Student: I want to learn what makes a nanobody better against one target, the GRAM domain-containing protein from Thermoplasmata archaeon. These are the two starting sequences.
Target: MDEFVLWEGKANLKMGIVKIAGELTITNKKLSFKSLSKEIEIKMRDIIRVEIVKKIIKRIKIETANQQYLFFVPRPENVFSLIKNFAGKKEGL
Starting nanobody: QVQLQESGGGLVQAGGSLRLSCAASGTTDSIILMGWYRQAPGKEREFVATILFNGFTNYADSVKGRFTISRDNAKNTVYLQMNSLKPEDTAVYYCAVYVDSPGPKGYWGQGTQVTVSS

Here is the predicted structure of the unmutated complex.
Amino acid sequence: MDEFVLWEGKANLKMGIVKIAGELTITNKKLSFKSLSKEIEIKMRDIIRVEIVKKIIKRIKIETANQQYLFFVPRPENVFSLIKNFAGKKEGL
Amino acid sequence: QVQLQESGGGLVQAGGSLRLSCAASGTTDSIILMGWYRQAPGKEREFVATILFNGFTNYADSVKGRFTISRDNAKNTVYLQMNSLKPEDTAVYYCAVYVDSPGPKGYWGQGTQVTVSS
Repeated sequence: MDEFVLWEGKANLKMGIVKIAGELTITNKKLSFKSLSKEIEIKMRDIIRVEIVKKIIKRIKIETANQQYLFFVPRPENVFSLIKNFAGKKEGL
Repeated sequence: QVQLQESGGGLVQAGGSLRLSCAASGTTDSIILMGWYRQAPGKEREFVATILFNGFTNYADSVKGRFTISRDNAKNTVYLQMNSLKPEDTAVYYCAVYVDSPGPKGYWGQGTQVTVSS
């Protein structure tokens, strides 16, 4: 079963009032966010909803059964469209 | 079964340009994403650029502003225009596609060598 990197780039993860800078890697199976202080993995199959939250600065909201994540990324419409195509799908065997 | 045919690699002087092509055949399924990856000797394969079926693109930081990915959906072909080439761009370049299929979904090409001389 092949895993493909679909997107890599800098991102900020919002945690309450704090933004944590890191690198976000998106594959067909997951989002992986890594920073100096935090590592987060979000499986595509666990994503219930993805949306663009339109405030002063657009951000991508990713919802799972247990948690919500807010990411600031460059060109959020492109990243949103990418995640939308893979979110909630069971990846092969 | 998807088959990928790459072309356009070669030897070029630094500052020069090359255009890679990759044609996908053997499927009637929608090709969601096409992309380019590269592997230099002694290094891991790295992401270069991807393009979605709707034309949205993403690039590795190391190639932004120099490389342009595009696709022709009628021909199921992805292109990589590589400008302002540097010796650090020397690698085997692989095309990959991800299809919307109930069976196997991801496919790699055989690779094409790009060599940039100083």
How does the starting design sit?

Tutor: No binding has been measured here; the structures and every effect we discuss are computed predictions. In the model, the nanobody covers the target's N-terminal stretch, F4 to W7, and a helical face running from about N78 to F86. Framework residues Y37, F47 and W108 rest on the target's F4, V5 and L6. From CDR1, I32 touches N85 and L33 touches L6. In CDR2, T50 hydrogen-bonds through its side chain to the backbone of L6, L52 and F56 lie on the helix, and N58 meets W7. In CDR3, Y98 reaches F4, N28 and F86. The site is largely greasy, with polar spots at its edges.

Student: Start with CDR2. What does a mutant with L52→V and F56→H do?

Tutor: The predicted effect is negative, so the starting design stays the running best. There, L52 touches the target's S81 and L82, while F56 covers E77, N78 and S81. The model finds no reliable placement for the mutant, so its new contacts can't be read. Both replacements are smaller, and lost hydrophobic surface may be the reason, but the pair can't be separated.

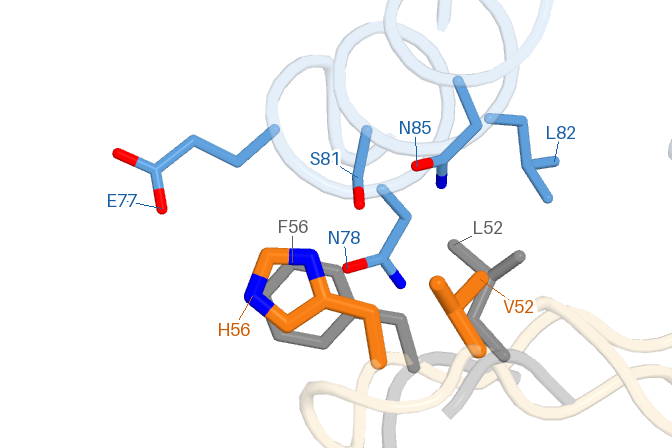
The mutations L52→V and F56→H near target residues E77, N78, S81, L82 and N85, with the old side chains in gray, the new ones in orange and the target in blue. Dashes in these pictures mark polar contacts in a single prediction; some don't hold up in repeat predictions, and the text doesn't count them.

Student: Now CDR3. What if Y107→A removes a whole aromatic ring?

Tutor: The predicted effect is neutral, and the running best is unchanged. Y107 only grazes the target's F4, and A107 has no lasting contact at all. Elsewhere, N58 gains a hydrogen bond to the backbone of E8 and K105 meets M1, while L52 loses S81. A ring that does little at the interface is probably cheap to remove.

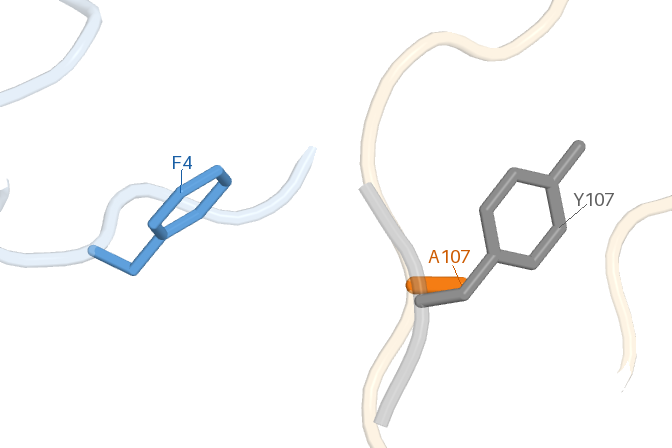
The mutation Y107→A beside target residue F4.

Student: Back to position 56, with a polar side chain this time: F56→N, together with K105→M in CDR3?

Tutor: Negative again, in prediction, and nothing is carried forward. F56 spreads over E77, N78 and S81 on the target's helix, whereas K105 has no steady partner to lose. The mutant's pose is too uncertain to show what N56 or M105 would touch. Asparagine is smaller and more polar than phenylalanine, which could explain the result, though M105 may contribute.

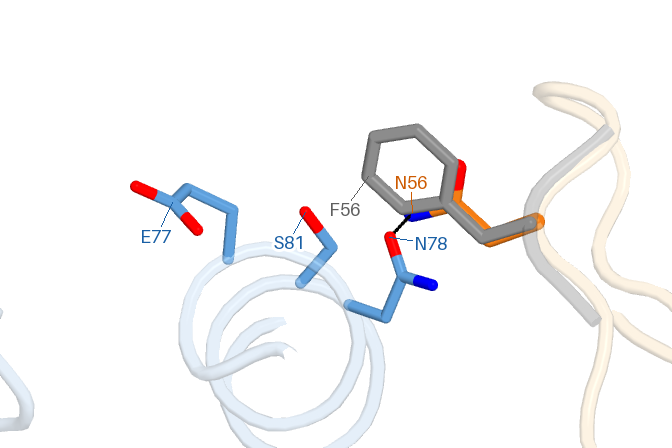
The mutation F56→N near target residues E77, N78 and S81.

Student: What about adding bulk to CDR3, with V97→I and G106→L?

Tutor: This mutant also has a negative predicted effect, so the starting design remains the running best. Before the change, V97 just brushes the target's F4, and G106 lightly meets D2 and F4. Afterwards the model gives no dependable pose. The contacts don't explain the loss, nor do they show which mutation causes it.

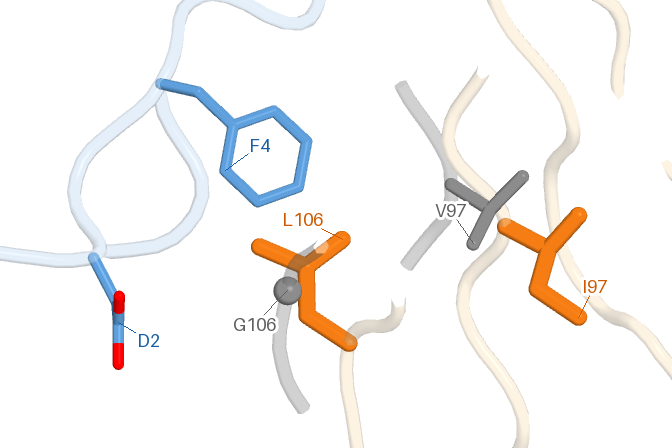
The mutations V97→I and G106→L near target residues D2 and F4.

Student: Suppose two acids go in: N58→D in CDR2 and Y98→D in CDR3?

Tutor: The predicted effect is negative, and the mutant is dropped. N58 hydrogen-bonds to the target's W7 and lies against it, while Y98 covers F4, N28 and F86. No trustworthy pose emerges with the two aspartates. A negative charge suits the greasy surface of F4 and F86 poorly, which is a likely reason, but N58→D could be equally responsible.

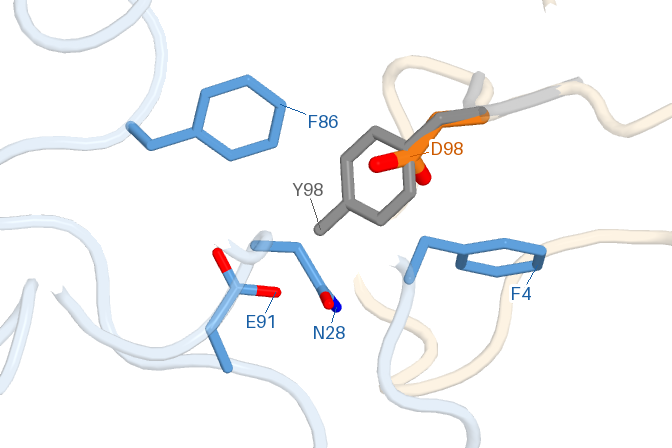
The mutation Y98→D, laid onto the earlier design's pose, near target residues F4, N28, F86 and E91.

Student: And if position 98 stays hydrophobic but loses its ring, as Y98→V?

Tutor: Then the predicted effect is neutral; the running best keeps Y98. Valine holds on to F86 but gives up F4 and N28. P104 now reaches F86 too, and N58 trades its hydrogen bond to W7 for one to the backbone of E8. Those gains may offset what the smaller side chain loses.

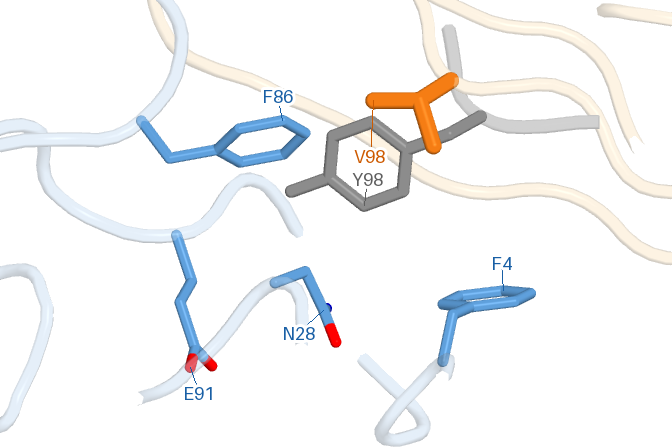
The mutation Y98→V near target residues F4, N28, F86 and E91.

Student: Position 56 has only been changed alongside something else. What does F56→T do alone?

Tutor: Alone, it has a negative predicted effect, so F56 stays. This mutant isolates the position: exchanging the ring that covers E77, N78 and S81 for a small, partly polar side chain is enough to hurt. Its pose is unreliable, so no new contacts can be listed. Loss of aromatic surface is the simplest inference, and it also fits the histidine and asparagine mutants.

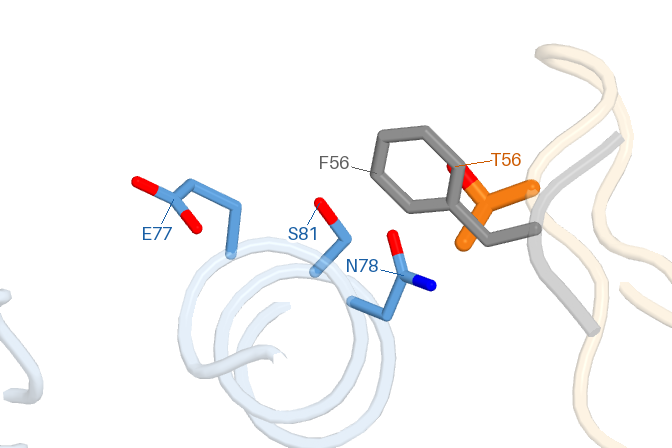
The mutation F56→T near target residues E77, N78 and S81.

Student: Next, a larger aromatic in CDR3, Y98→W, paired with P104→V?

Tutor: Here the predicted effect is positive, and both mutations carry forward into a new running best. Y98 touches F4, N28 and F86; W98 meets F4, L6 and F86. P104 had no steady contact, but V104 lies against F86 and K89, and its backbone pairs with the backbones of K90 and G92. The whole pose shifts: L33 reaches L82, and F56 swaps S81 for W7 and R75. Added hydrophobic contact probably helps, though the two mutations can't be credited separately.

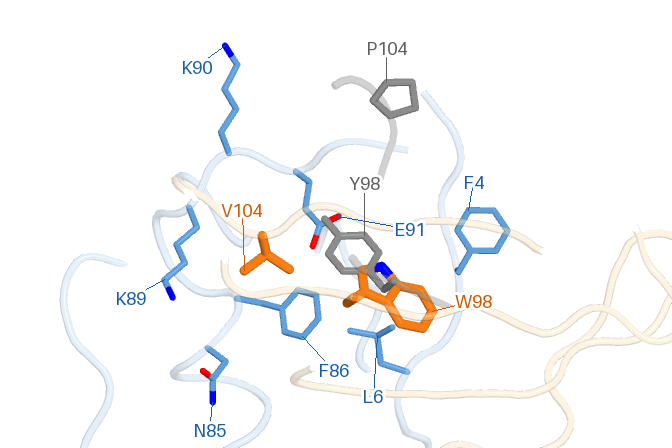
The mutations Y98→W and P104→V near target residues F4, L6, N85, F86, K89, K90 and E91.

Student: On that new background, what does one extra hydroxyl do, F56→Y?

Tutor: The predicted effect is strongly positive, and Y56 joins the running best. F56 already lies against the target's W7, R75, N78 and V79. Y56 keeps all four contacts and adds a hydrogen bond to W7. The only listed loss is the backbone bond between V104 and K90. As this is a single mutation, the gain belongs to position 56, plausibly because tyrosine keeps the ring and adds a polar group.

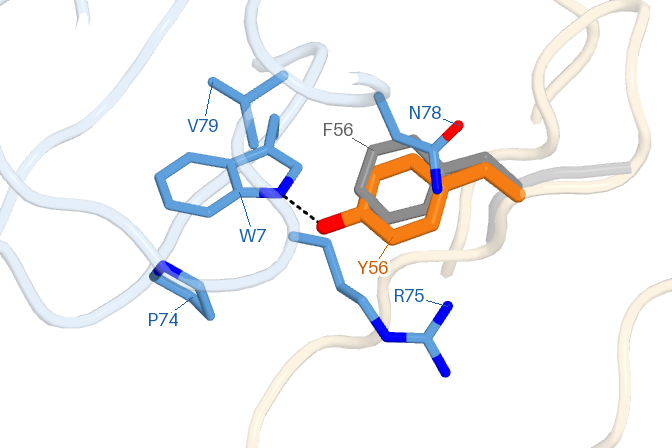
The mutation F56→Y near target residues W7, P74, R75, N78 and V79.

Student: What if CDR2 takes T50→K and Y56→G?

Tutor: That is strongly negative in prediction, so T50 and Y56 both stay. T50 hydrogen-bonds to the backbone of the target's L6 and touches its side chain; Y56 holds W7, R75, N78 and V79. The mutant has no confidently modelled pose. Glycine leaves no side chain to replace the tyrosine, which likely costs a lot, but the long, charged K50 may do harm as well.

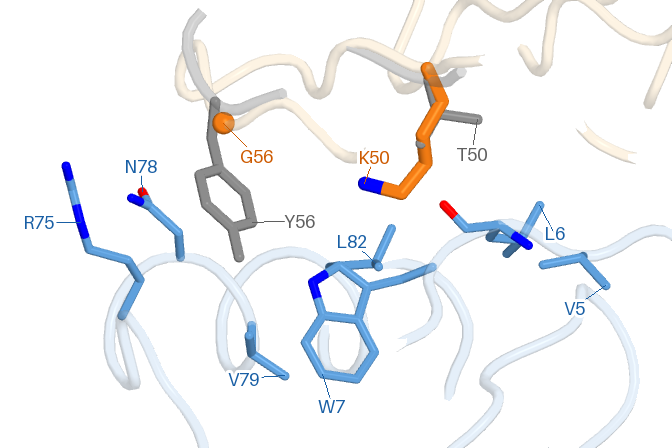
The mutations T50→K and Y56→G, laid onto the earlier design's pose, near target residues V5, L6, W7, R75, N78, V79 and L82.

Student: Could a tyrosine in CDR1 help, as I32→Y, with N54→S in CDR2?

Tutor: The predicted effect is strongly negative, and neither mutation is kept. That is striking, because Y32 looks busy: it touches L82 and N85 and hydrogen-bonds to the backbones of S81 and L82, where I32 only touched N85. Meanwhile N54 loses its hydrogen bond to N78, with S54 merely grazing that residue. Y56 also leaves V79, and W98 leaves F4. New hydrogen bonds apparently don't repay the disturbance, but this mutant can't divide the blame.

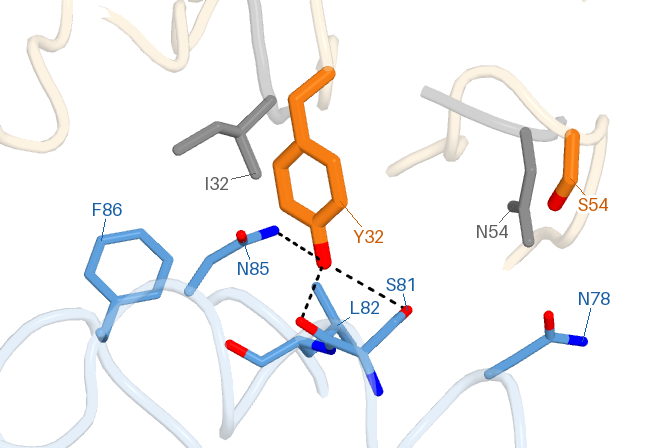
The mutations I32→Y and N54→S near target residues N78, S81, L82, N85 and F86.

Student: Let me test one of the carried-forward residues. What does V104→A do?

Tutor: Trimming it has a negative predicted effect, so V104 remains. V104 covers the target's F86 and K89; A104 still reaches F86 but loses K89. The mutation stands alone, so the loss belongs to this position. The smaller side chain probably offers too little hydrophobic surface.

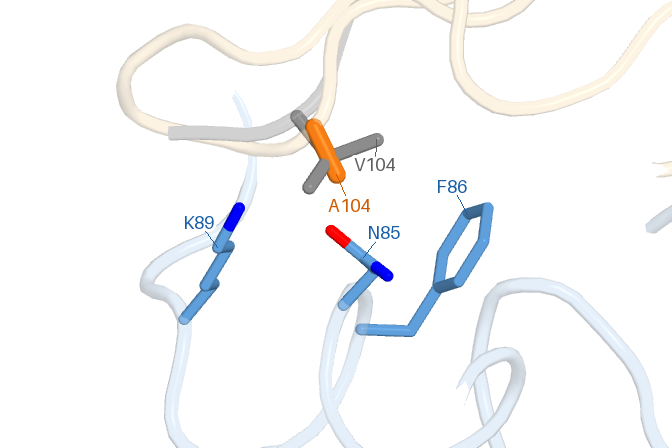
The mutation V104→A near target residues N85, F86 and K89.

Student: And N54→S without the CDR1 change?

Tutor: By itself it is negative in prediction, and N54 is retained. N54 hydrogen-bonds to the target's N78, while S54 hardly meets it. L52 picks up a contact with N78, evidently not enough to compensate. Serine is shorter, which may explain the lost bond. Since the earlier pair fared worse than this, I32→Y probably added harm of its own.

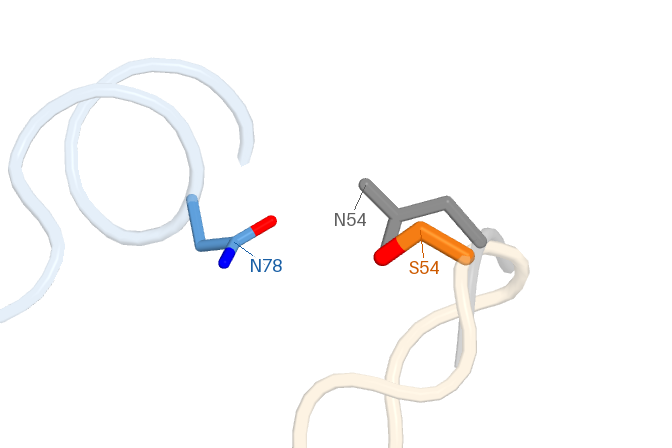
The mutation N54→S beside target residue N78.

Student: Now a charge reversal in CDR3, D100→R, along with G106→F?

Tutor: The predicted effect is positive, and both mutations enter the running best. D100 forms a salt bridge with the target's K89; R100 gives that up and hydrogen-bonds to N85 instead. G106 scarcely meets M1, whereas F106 lies against M1 and F4. The new hydrophobic contact is a reasonable explanation, but the mutations come together, so R100 may matter too.

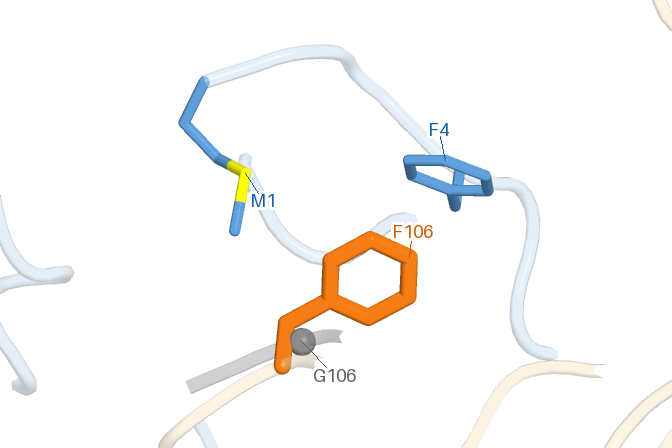
The mutation G106→F near target residues M1 and F4.

Student: Would an arginine serve at position 56, as Y56→R, with G103→I in CDR3?

Tutor: No: the predicted effect is strongly negative, and Y56 stays. The binder adopts a different pose. Y56 had its hydrogen bond to W7 and contacts with W7, R75, N78 and V79. R56 instead bonds to the backbones of N85 and A87 and sits near K90, a like charge. I103 gains V5 and E8, where G103 only skimmed K89. Losing the aromatic contacts and placing two positive charges together may both hurt, though I103 is a possible culprit.

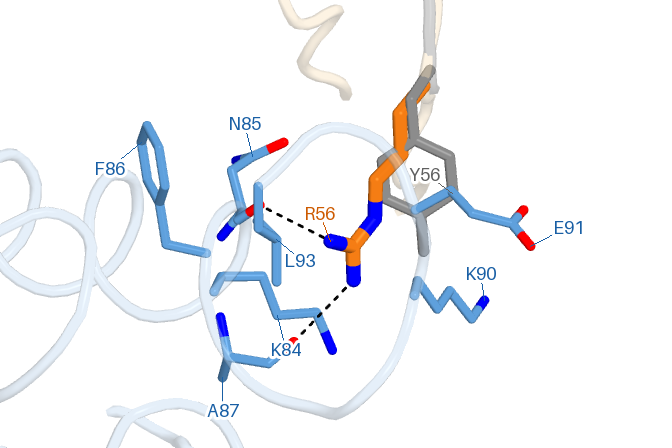
The mutation Y56→R, with the old binder laid onto the new pose, near target residues K84, N85, F86, A87, K90, E91 and L93.

Student: What about L33→Y in CDR1 with V104→I in CDR3?

Tutor: This one is strongly negative by prediction, so the running best stands. L33 touches the target's L6 and L82. Y33 keeps L82, loses L6, and gains N85 plus hydrogen bonds to N85 and to the backbones of S81 and L82. I104 holds F86 but exchanges K89 for N85, and Y56 drops V79. Losing greasy contact with L6 may matter more than the added polar bonds, but the two changes remain entangled.

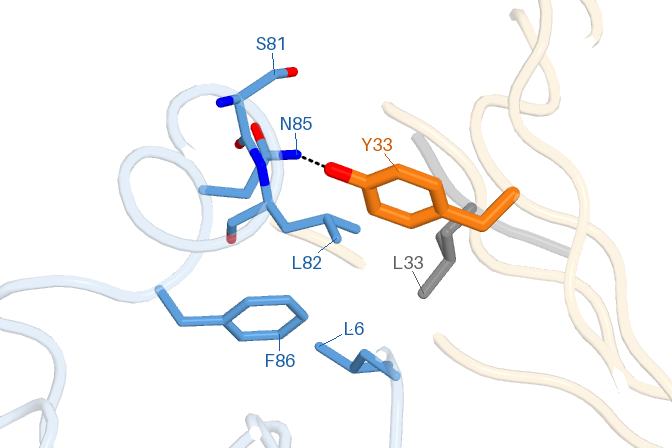
The mutation L33→Y near target residues L6, S81, L82, N85 and F86.

Student: Does position 98 need tryptophan specifically? Try W98→F.

Tutor: The predicted effect is neutral, and W98 is kept. Both side chains touch the same four target residues: F4, L6, N28 and F86. F106 additionally reaches D2. Either aromatic ring seems able to fill this greasy spot.

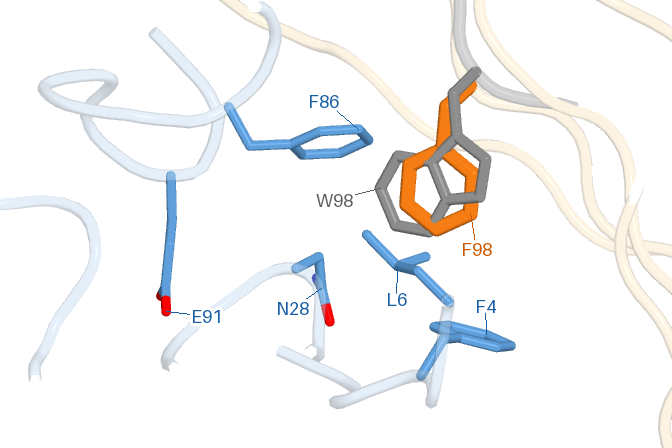
The mutation W98→F near target residues F4, L6, N28, F86 and E91.

Student: And N54→K in CDR2 with F106→W in CDR3?

Tutor: The pair has a strongly negative predicted effect and is not carried forward. N54 loses its hydrogen bond to the target's N78, as K54 finds no steady partner. F106 touches M1 and F4, but W106 keeps only M1. Y56 also leaves V79, and V104 leaves K89. The lost N78 bond probably contributes, since N54→S hurt alone; the share due to W106 is unknown.

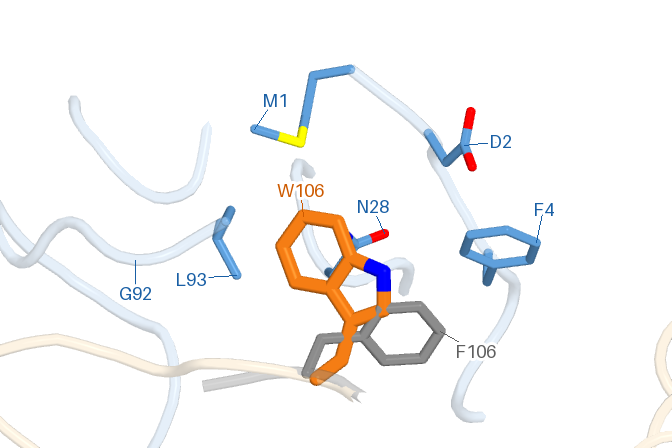
The mutation F106→W near target residues M1, D2, F4, N28, G92 and L93.

Student: So which design is the overall best?

Tutor: It is the mutant that brought in D100→R and G106→F. Relative to the start it carries F56→Y, Y98→W, D100→R, P104→V and G106→F, and the combined predicted effect is strongly positive. In its modelled interface, the framework residue R45 also forms a salt bridge with the target's D2.
Best design: QVQLQESGGGLVQAGGSLRLSCAASGTTDSIILMGWYRQAPGKEREFVATILFNGYTNYADSVKGRFTISRDNAKNTVYLQMNSLKPEDTAVYYCAVWVRSPGVKFYWGQGTQVTVSS

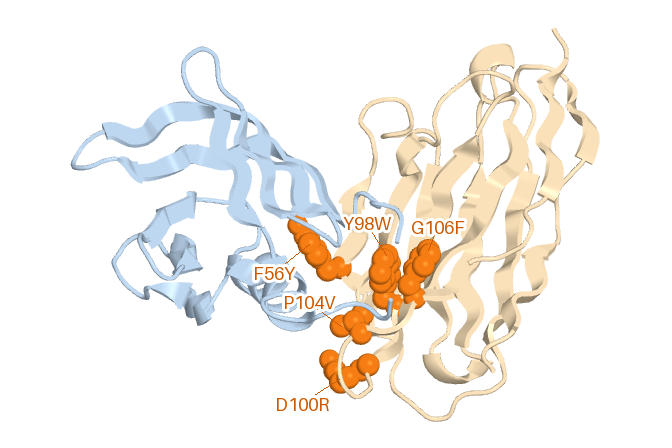
The whole final complex, with the target in pale blue, the binder in pale orange, and the side chains that differ from the start as orange spheres.

Student: What does this target want from a binder, then?

Tutor: The predictions favor a mostly hydrophobic binder surface with a few well-placed polar groups. Position 56 is the clearest case: they favor tyrosine, whose ring covers W7, R75, N78 and V79 while it also hydrogen-bonds to W7. Threonine is worse alone, and histidine, asparagine, glycine and arginine all appear in losing pairs. At 54, keep asparagine for its bond to N78.

At 104, valine beats alanine against F86 and K89; isoleucine is unresolved, having been tried only with L33→Y. Position 98 is more forgiving: tryptophan and phenylalanine come out level, and valine matched tyrosine in the starting design. Aspartate there is suspect, but was tested only beside N58→D. At 106, phenylalanine suits M1 and F4 in the best design, though its gain is shared with R100.

In CDR1, the predictions favor keeping I32 and L33, with some doubt, because each tyrosine swap came with a second mutation. T50 also looks worth keeping for its bond to the backbone of L6, with the same caution. What to avoid is shrinking the side chains at 56 and 104, losing the N54 bond, or assuming that more hydrogen bonds make a better binder: both CDR1 tyrosine mutants gained them and still had negative predicted effects.